The starting design is a nanobody, and it has no reliably predicted position on its target, a DUF3168 domain-containing protein. Every structure and verdict here comes from computation rather than experiment.

Target sequence, possibly a single domain: MDPQQELFTELLLELKEKYQDTGIGVYDTFLPPDKTPYPFVYLADSTQDDQANKTTVFGAVSQVIHVWHNNPRQRGTLSKILLEIKDMCYKIGETKNFGWSLVRVNQRILSDTTTKEPLMHGVLELEFTFN

Starting nanobody: QVQLQESGGGLVQAGGSLKLSCTASGLTFSEFEMGWFRQIARKKREFVASIGRNGDSTNYLDSVKGRFIISRDDAKNTLYLQMNSLKPEDTAVYYCAAQWSPPPRLSPGLVEYWGQGTQVTVSS

In silico complex, binder last:
């Protein structure tokens, strides 16, 4: 079984369920459709960082989740979505074939408000270990 | 961990050429809009050029159009800037920048990852 794919599938399903009927789209393709409404969540491709120098019984999966918004007066909404996703990720303990621990979270909020079309970008960088 | 590493800077006479490279690791290069910014001491970073995920969408600072050519090689995770007909006013530290696509524009405030910079000095 592929731990990377199993975690990705679990995250995607939970994100889609969480934001169903909220107007917040959840995407996992190269590009969301043109004119995708803000805010939206994008589940990026993950990477698996194993310590391939040794035979080990566990590994790590790095995952990035992006949240985009276009209203600087709603920074609180962006922060709320980031907190909700973090809480969801901390609660993942097991998938079908693997146990999971979220061991590192880095959160950044980036913005450009210098134009008539402001943008805000929340980035969650997550590291999970599996056994 | 994500790293962007520039190379190819140096000293060149006015009218000369340099080619900058930026090699990326720790990210899925094809998902990023890439670009170059430059900075003279105590000034804001200035946009120089950008290139979209598929290489089809390039943008340039007006003062470098026709002289600079941005390109990318996704198989090598490398961004390039060919700088021709260099002028003393092109003297700056040049930074590689990566911004997750699909935002419609490359902007310093939206750049997720910066390189450490490479010095370009053009003597008159």
């Amino acid at each position: 079984m592929d731990p990377q794919q199993e975690l990705f599938t679990e995250l995607l399903l939970e994100l889609k369920e969480k934001y169903q009927d909220t107007g917040i789209g959840v995407y996992d393709t190269f590009l969301p459709p043109d004119k995708t409404p803000y805010p939206f969540v994008y589940l990026a491709d993950s990477t698996q960082d194993d310590q391939a120098n040794k035979t080990t019984v566990f590994g790590a999966v790095s995952q990035v989740i992006h949240v985009w918004h276009n209203n600087p007066r709603q920074r609180g909404t962006l922060s709320k979505i980031l907190l909700e996703i973090k809480d969801m990720c901390y609660k993942i303990g097991e998938t079908k074939n693997f146990g999971w621990s979220l061991v590192r979270v880095n959160q950044r909020i980036l913005s450009d408000t210098t134009t008539k079309e402001p943008l805000m970008h929340g980035v969650l960088e997550l590291e999970f270990t599996f056994n | 961990q994500v790293q962007l590493q520039e190379s190819g800077g140096g000293l060149v006479q006015a009218g000369g050429s340099l080619k900058l490279s930026c090699t990326a690791s720790g990210l899925t290069f094809s998902e990023f809009e890439m670009g170059w910014f430059r900075q003279i001491a105590r000034k804001k970073r200035e946009f120089v050029a950008s290139i979209g995920r598929n290489g089809d969408s390039t943008n340039y600072l007006d003062s470098v159009k026709g002289r600079f050519i941005i390109s990318r090689d996704d198989a090598k995770n490398t961004l390039y800037l060919q700088m021709n007909s260099l002028k003393p006013e092109d003297t700056a530290v040049y930074y590689c920048a990566a911004q997750w696509s699909p935002p419609p524009r490359l902007s310093p405030g939206l750049v997720e990852y910066w390189g450490q910079g490479t010095q370009v000095t053009v003597s008159s």

Residues are numbered sequentially along each chain, not by an antibody scheme. Each mutant alters the parent sequence, the best nanobody so far, and is compared with it.

## Mutant 1

Problem: What do G109N and L110S, two polar changes in the nanobody's CDR3 loop, do to the starting design?

Solution: The calculation disfavors them. Neither parent nor mutant settles on the target, so no contacts explain the result. The parent sequence stays.

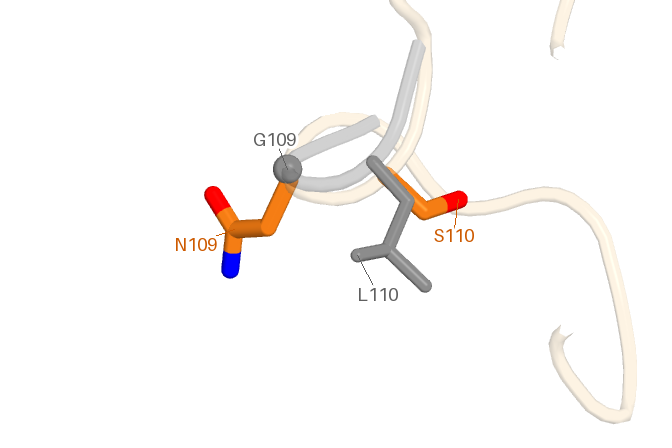
G109N and L110S, with the old binder laid onto the new pose, old side chains gray and new ones orange, and no target residue (blue elsewhere) near enough to draw. These views use one predicted model apiece and draw its polar contacts as dashes; some don't hold up in repeat predictions, and the text doesn't count them.

## Mutant 2

Problem: How does the design fare with E31N in CDR1 and P104Y in CDR3?

Solution: The calculation is essentially indifferent. Removing a charge and exchanging proline for an aromatic ring leaves the nanobody's placement uncertain, and neither change is kept.

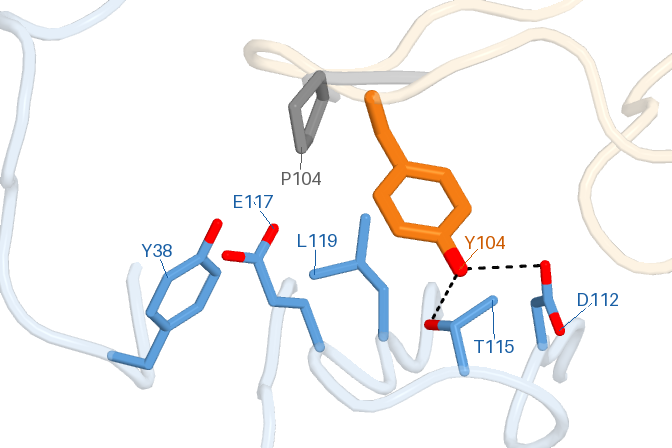
P104Y with target Tyr38, Asp112, Thr115, Glu117 and Leu119.

## Mutant 3

Problem: What follows from P104V and E112D, both in CDR3?

Solution: This pair is disfavored and dropped. With a branched side chain at binder position 104 and a shorter acid at 112, there is still no dependable interface to interpret.

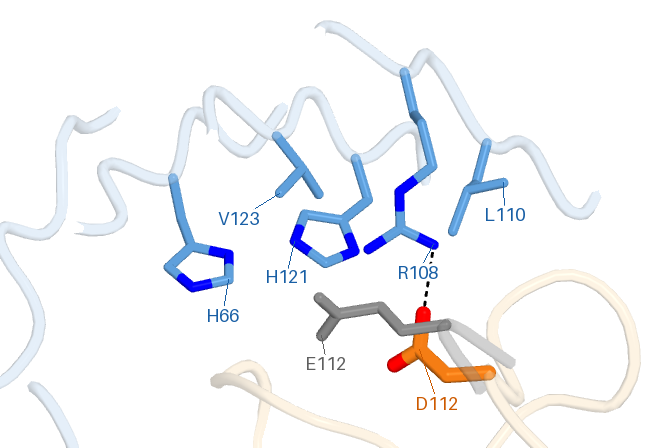
E112D with target His66, Arg108, Leu110, His121 and Val123.

## Mutant 4

Problem: What if the same positions receive P104R and E112A?

Solution: The calculation strongly favors this mutant, which becomes the parent sequence. A defined pose appears, in which the backbone of binder Ala112 hydrogen-bonds to Arg108 on a target strand. Binder Arg104 has no consistent partner. A small, neutral residue may let CDR3 lie against the strand more easily than an acid does, but the two changes cannot be credited separately.

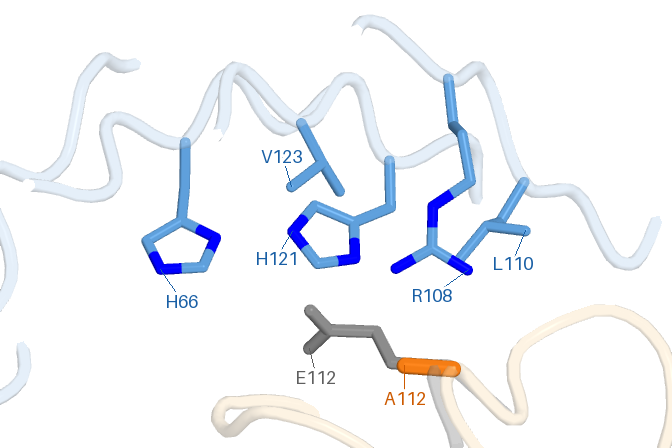
E112A with target His66, Arg108, Leu110, His121 and Val123.

## Mutant 5

Problem: Two CDR3 serines are replaced in S101N and S107P. What is the effect?

Solution: The mutant is heavily disfavored and discarded. Binder Asn101 rests against target Leu31, as serine does, and adds a backbone hydrogen bond to target Trp68. Binder Pro107 still touches target Asp112 but loses serine's hydrogen bond to it. Proline has no donor to offer the carboxylate and restricts the backbone, either of which could contribute.

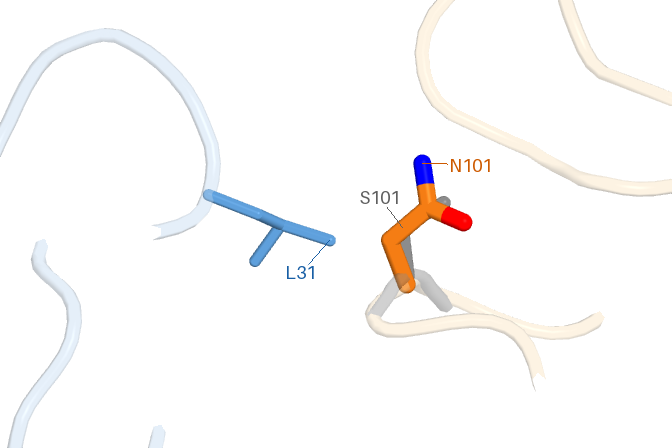
S101N with target Leu31.

## Mutant 6

Problem: How do S107G and Y113Q, both in CDR3, compare with the parent sequence?

Solution: They are disfavored by a wide margin and not retained. In the parent, binder Ser107 hydrogen-bonds to target Asp112, and binder Tyr113 to target Arg108 and Glu125. The mutant has no reliable pose, plausibly because two hydroxyl anchors disappear together.

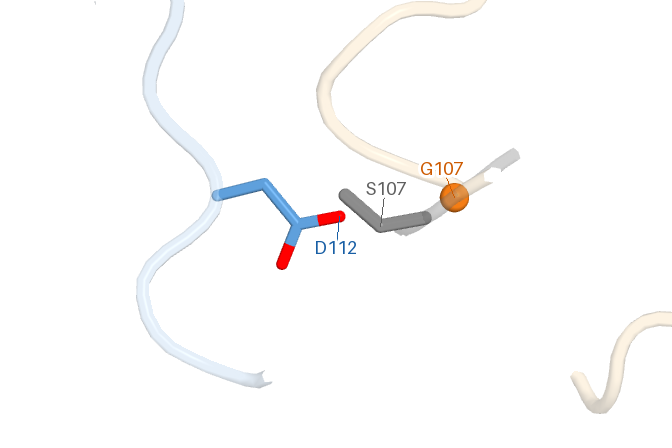
S107G with target Asp112.

## Mutant 7

Problem: What happens when G109N is paired with L110Y?

Solution: The calculation strongly disfavors the pair, so the parent stands. There, binder Gly109 forms a backbone-to-backbone hydrogen bond with target Ser111, while binder Leu110 nestles against target Leu110, Ser111, Asp112 and Leu119. The mutant's placement becomes uncertain, suggesting that this close approach cannot accommodate one or both larger residues.

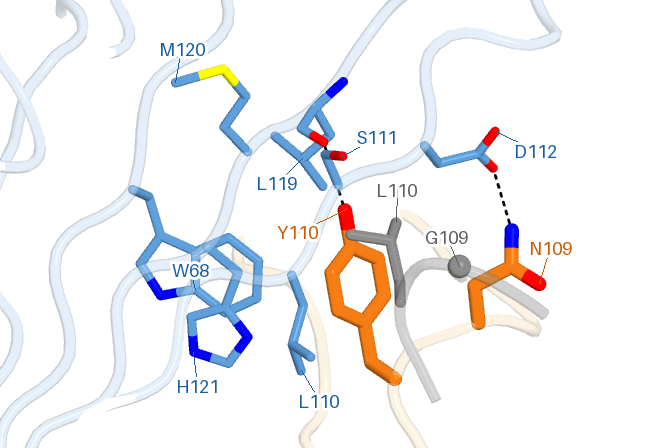
G109N and L110Y with target Trp68, Leu110, Ser111, Asp112 and Leu119.

## Mutant 8

Problem: What comes of the small polar changes S107N and G109S?

Solution: They are sharply disfavored and left behind. Binder Asn107 preserves serine's hydrogen bond to target Asp112. Binder Ser109 touches that aspartate but loses glycine's backbone bond to target Ser111. Packing also lapses between binder Ser101 and target Leu31, and between binder Leu110 and target Leu119. Even a small side chain at 109 may disturb the loop's fit, though that change is not tested alone.

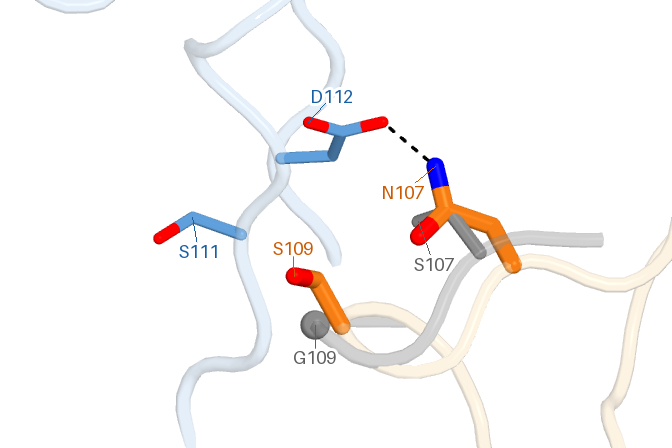
S107N and G109S with target Ser111 and Asp112.

## Mutant 9

Problem: How does the calculation treat E31R in CDR1 together with W100Y in CDR3?

Solution: It favors them, giving a new parent sequence. Binder Arg31 keeps a hydrogen bond to the backbone of target Asp45 while removing the like-charge pairing of Glu31 with that acid. Binder Tyr100 retains tryptophan's packing against target His66, His121 and Val123, extends it to Val64 and Glu125, and hydrogen-bonds to Glu125. Both changes seem suited to their acidic neighbors.

The pose also shifts. Binder Arg104 gains hydrogen bonds to the backbone of target Pro32 and Pro33, binder Pro102 trades target Trp68 for Tyr42, and binder Ser101 no longer packs against target Leu31.

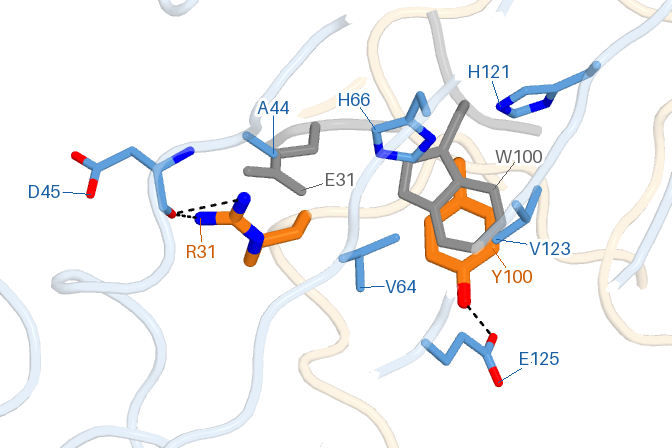
E31R and W100Y with target Asp45, Val64, His66, His121, Val123 and Glu125.

## Mutant 10

Problem: What is the result of placing aromatic rings in CDR3 with R104Y and A112W?

Solution: The result is strongly disfavored, and the parent is kept. Binder Tyr104 maintains packing against target Phe40, Trp68 and Leu119 but loses arginine's hydrogen bonds to target Pro32, Pro33 and Tyr38. Binder Trp112 keeps the backbone bond to target Arg108, adds packing against target Arg108, Leu110, His121 and Val123, and hydrogen-bonds to His121. These additions apparently cannot offset the lost bonds, or the bulky ring is itself costly.

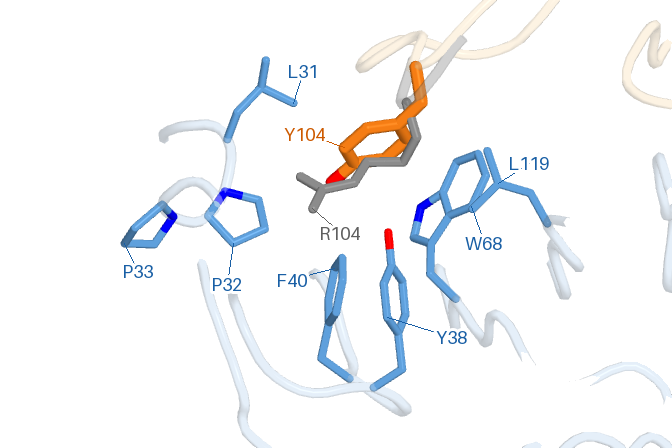
R104Y with target Pro32, Pro33, Tyr38, Phe40, Trp68 and Leu119.

## Mutant 11

Problem: How does the design respond to R105K combined with G109N?

Solution: The calculation disfavors it heavily, and both changes are dropped. Binder Arg105 makes a salt bridge with target Asp112 and hydrogen bonds to target Thr115 and the backbones of Asp112 and Glu117. Lys105 has no lasting contact, perhaps because one amine cannot replace arginine's several donors. Binder Asn109 touches target Asp112 but loses the backbone bond to Ser111. The pose shifts, bringing binder Pro103 against target Trp68 and Leu119 while costing contacts at binder positions 100, 102 and 104.

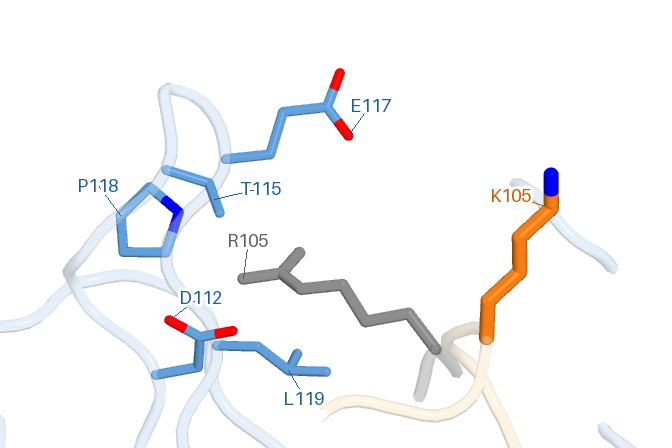
R105K with target Asp112, Thr115, Glu117 and Leu119.

## Mutant 12

Problem: What do T28I in CDR1 and P102G in CDR3 bring?

Solution: They are favored, and both enter the parent sequence. Binder Ile28 packs against target Thr47, whereas Thr28 has no regular partner. Binder Gly102 gives up proline's packing against target Leu31 and Tyr42, only grazing Leu31 and Trp68.

Binder Pro103 now rests on target Trp68. Binder Arg104 exchanges its bonds to target Pro32, Pro33 and Tyr38 for a salt bridge with target Asp112 and a bond to the Glu117 backbone. Glycine's flexibility may allow this rearrangement, although the new isoleucine contact could equally explain the gain.

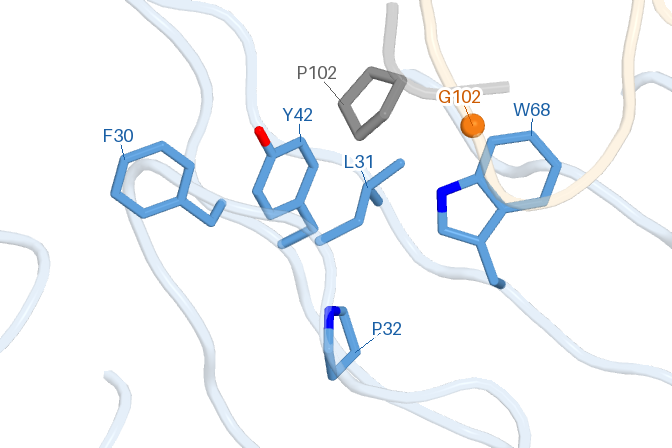
P102G with target Leu31, Tyr42 and Trp68.

## Mutant 13

Problem: What happens with the smaller CDR3 residues of Y100G and L110V?

Solution: The mutant is strongly disfavored and set aside. Glycine removes the binder ring that covers target Val64, His66, His121 and Val123 and bonds to Glu125. Valine shortens the side chain lying against target Trp68, Leu110, Ser111 and Asp112. No trustworthy pose remains, probably because so much packing surface is removed.

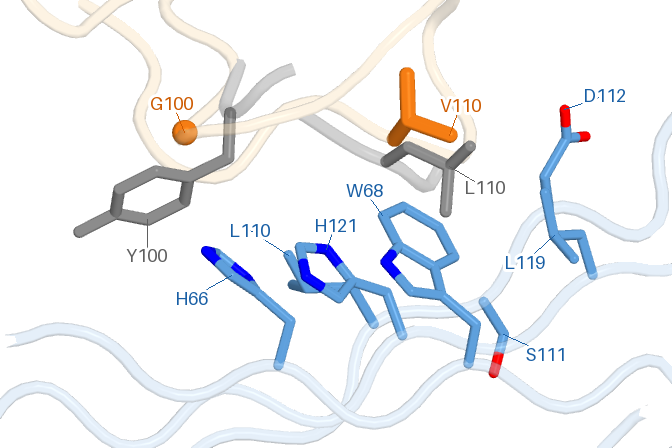
Y100G and L110V, laid onto the parent's pose, with target His66, Trp68, Leu110 and His121.

## Mutant 14

Problem: Where do S107R and L110I leave the design?

Solution: They are disfavored, so the parent is unchanged. Binder Arg107 replaces serine's hydrogen bond to target Asp112 with a salt bridge, and bonds to target Thr115 and the backbones of Asp112 and Glu117. Binder Ile110 keeps leucine's partners and adds target Leu119. Meanwhile binder Arg104 loses its Asp112 salt bridge and Glu117 backbone bond, pairing with the target's Glu117 side chain instead. The arginines may compete for one site, but the contacts do not clearly explain the decline.

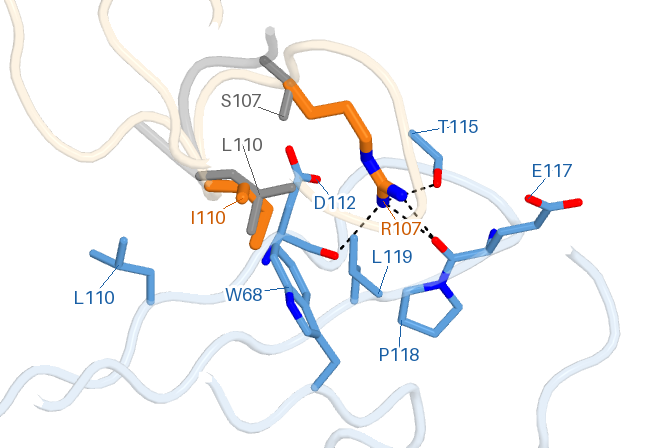
S107R and L110I with target Trp68, Leu110, Asp112, Thr115, Glu117 and Leu119.

## Mutant 15

Problem: How do I28Q in CDR1 and Y100R in CDR3 fare?

Solution: The calculation disfavors them by a large margin, and neither is adopted. The parent packs binder Ile28 against target Thr47 and binder Tyr100 across the valine and histidine patch, whereas the mutant cannot be placed with confidence. Arginine could in principle pair with target Glu125, but it is probably a poor substitute for an aromatic ring on that surface.

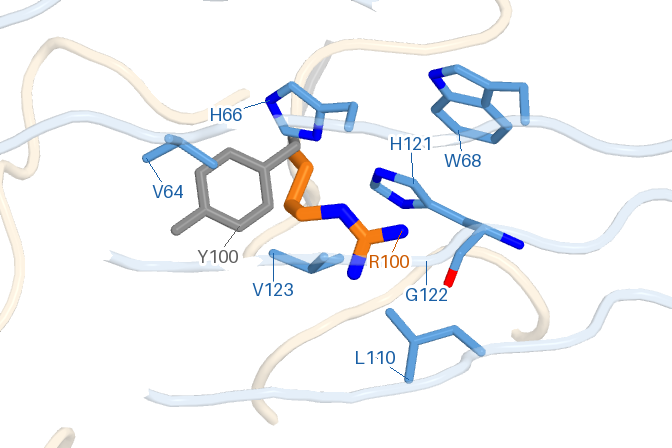
Y100R, laid onto the parent's pose, with target Val64, His66, His121 and Val123.

## Mutant 16

Problem: What is the effect of two CDR3 tryptophans, R104W and L110W?

Solution: They are heavily disfavored and go no further, and the pose becomes unreliable. Binder Trp104 cannot reproduce arginine's salt bridge with target Asp112. Binder Trp110 may be too large for leucine's place beside target Trp68 and Leu110, as tyrosine may be in mutant 7.

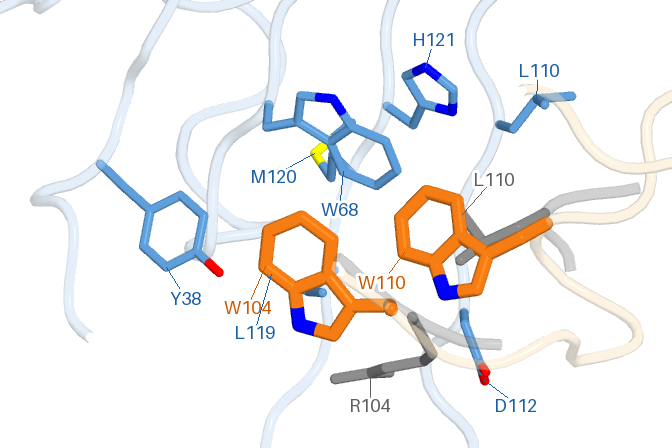
R104W and L110W with target Tyr38, Trp68, Leu110, Asp112 and Leu119.

## Mutant 17

Problem: What follows from S101E and P108A in CDR3?

Solution: The calculation favors this mutant, and both changes are kept. Binder Ser101 only brushes target Leu31 and Trp68, while the longer Glu101 packs against target Leu31 and Tyr42 and hydrogen-bonds to Tyr42. Binder position 108 has no persistent contact before or after, though alanine could relax the loop. Binder Arg31 also takes over the salt bridge to target Asp45 from binder Arg53. Glutamate's reach is a plausible, but not isolated, reason for the gain.

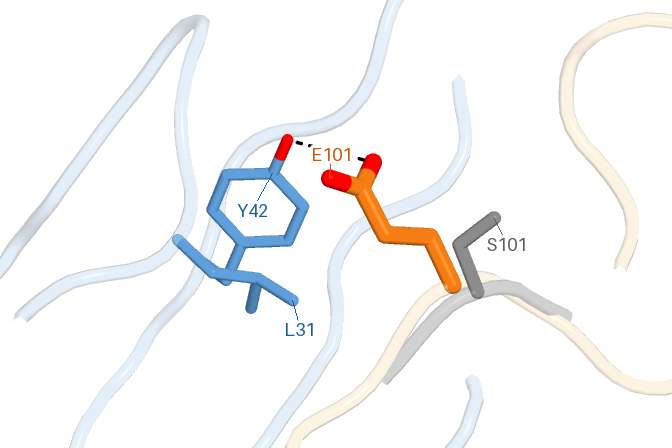
S101E with target Leu31 and Tyr42.

## What this target wants

Mutant 17 is the best design overall, strongly favored over the start and with a confidently predicted interface. It carries T28I, E31R, W100Y, S101E, P102G, P104R, P108A and E112A.

Final sequence: QVQLQESGGGLVQAGGSLKLSCTASGLIFSRFEMGWFRQIARKKREFVASIGRNGDSTNYLDSVKGRFIISRDDAKNTLYLQMNSLKPEDTAVYYCAAQYEGPRRLSAGLVAYWGQGTQVTVSS

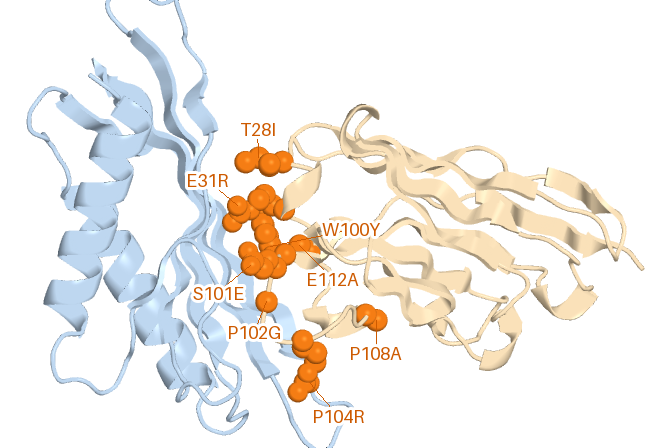
The final complex, with the target pale blue, the binder pale orange and side chains that differ from the start as orange spheres.

The predictions favor a CDR3 laid against the target's strands. At binder position 100 they favor tyrosine, covering target Val64, His66, His121 and Val123 and sharing target Glu125 with binder Tyr113. Binder Gly109 and Ala112 stay small and bond through their backbones to target Ser111 and Arg108, while binder Leu110 supplies medium-sized nonpolar packing against target Leu110, Ser111 and Asp112.

Around this core, the modelled interface favors donors for the target's acids: binder Arg104 and Ser107 for Asp112, and binder Arg31 for Asp45. Binder Glu101 reaches target Tyr42, binder Pro103 rests on target Trp68 and Leu119, and binder Ile28 covers target Thr47.

Because all changes come in pairs, the cautions are inferences. The predictions argue against adding a side chain at binder position 109, removing the ring at 100, placing aromatics at 104, 110 or 112, or replacing Ser107, Arg105 or Tyr113. They favor side chains matched in size and charge to the target over those that merely add contacts.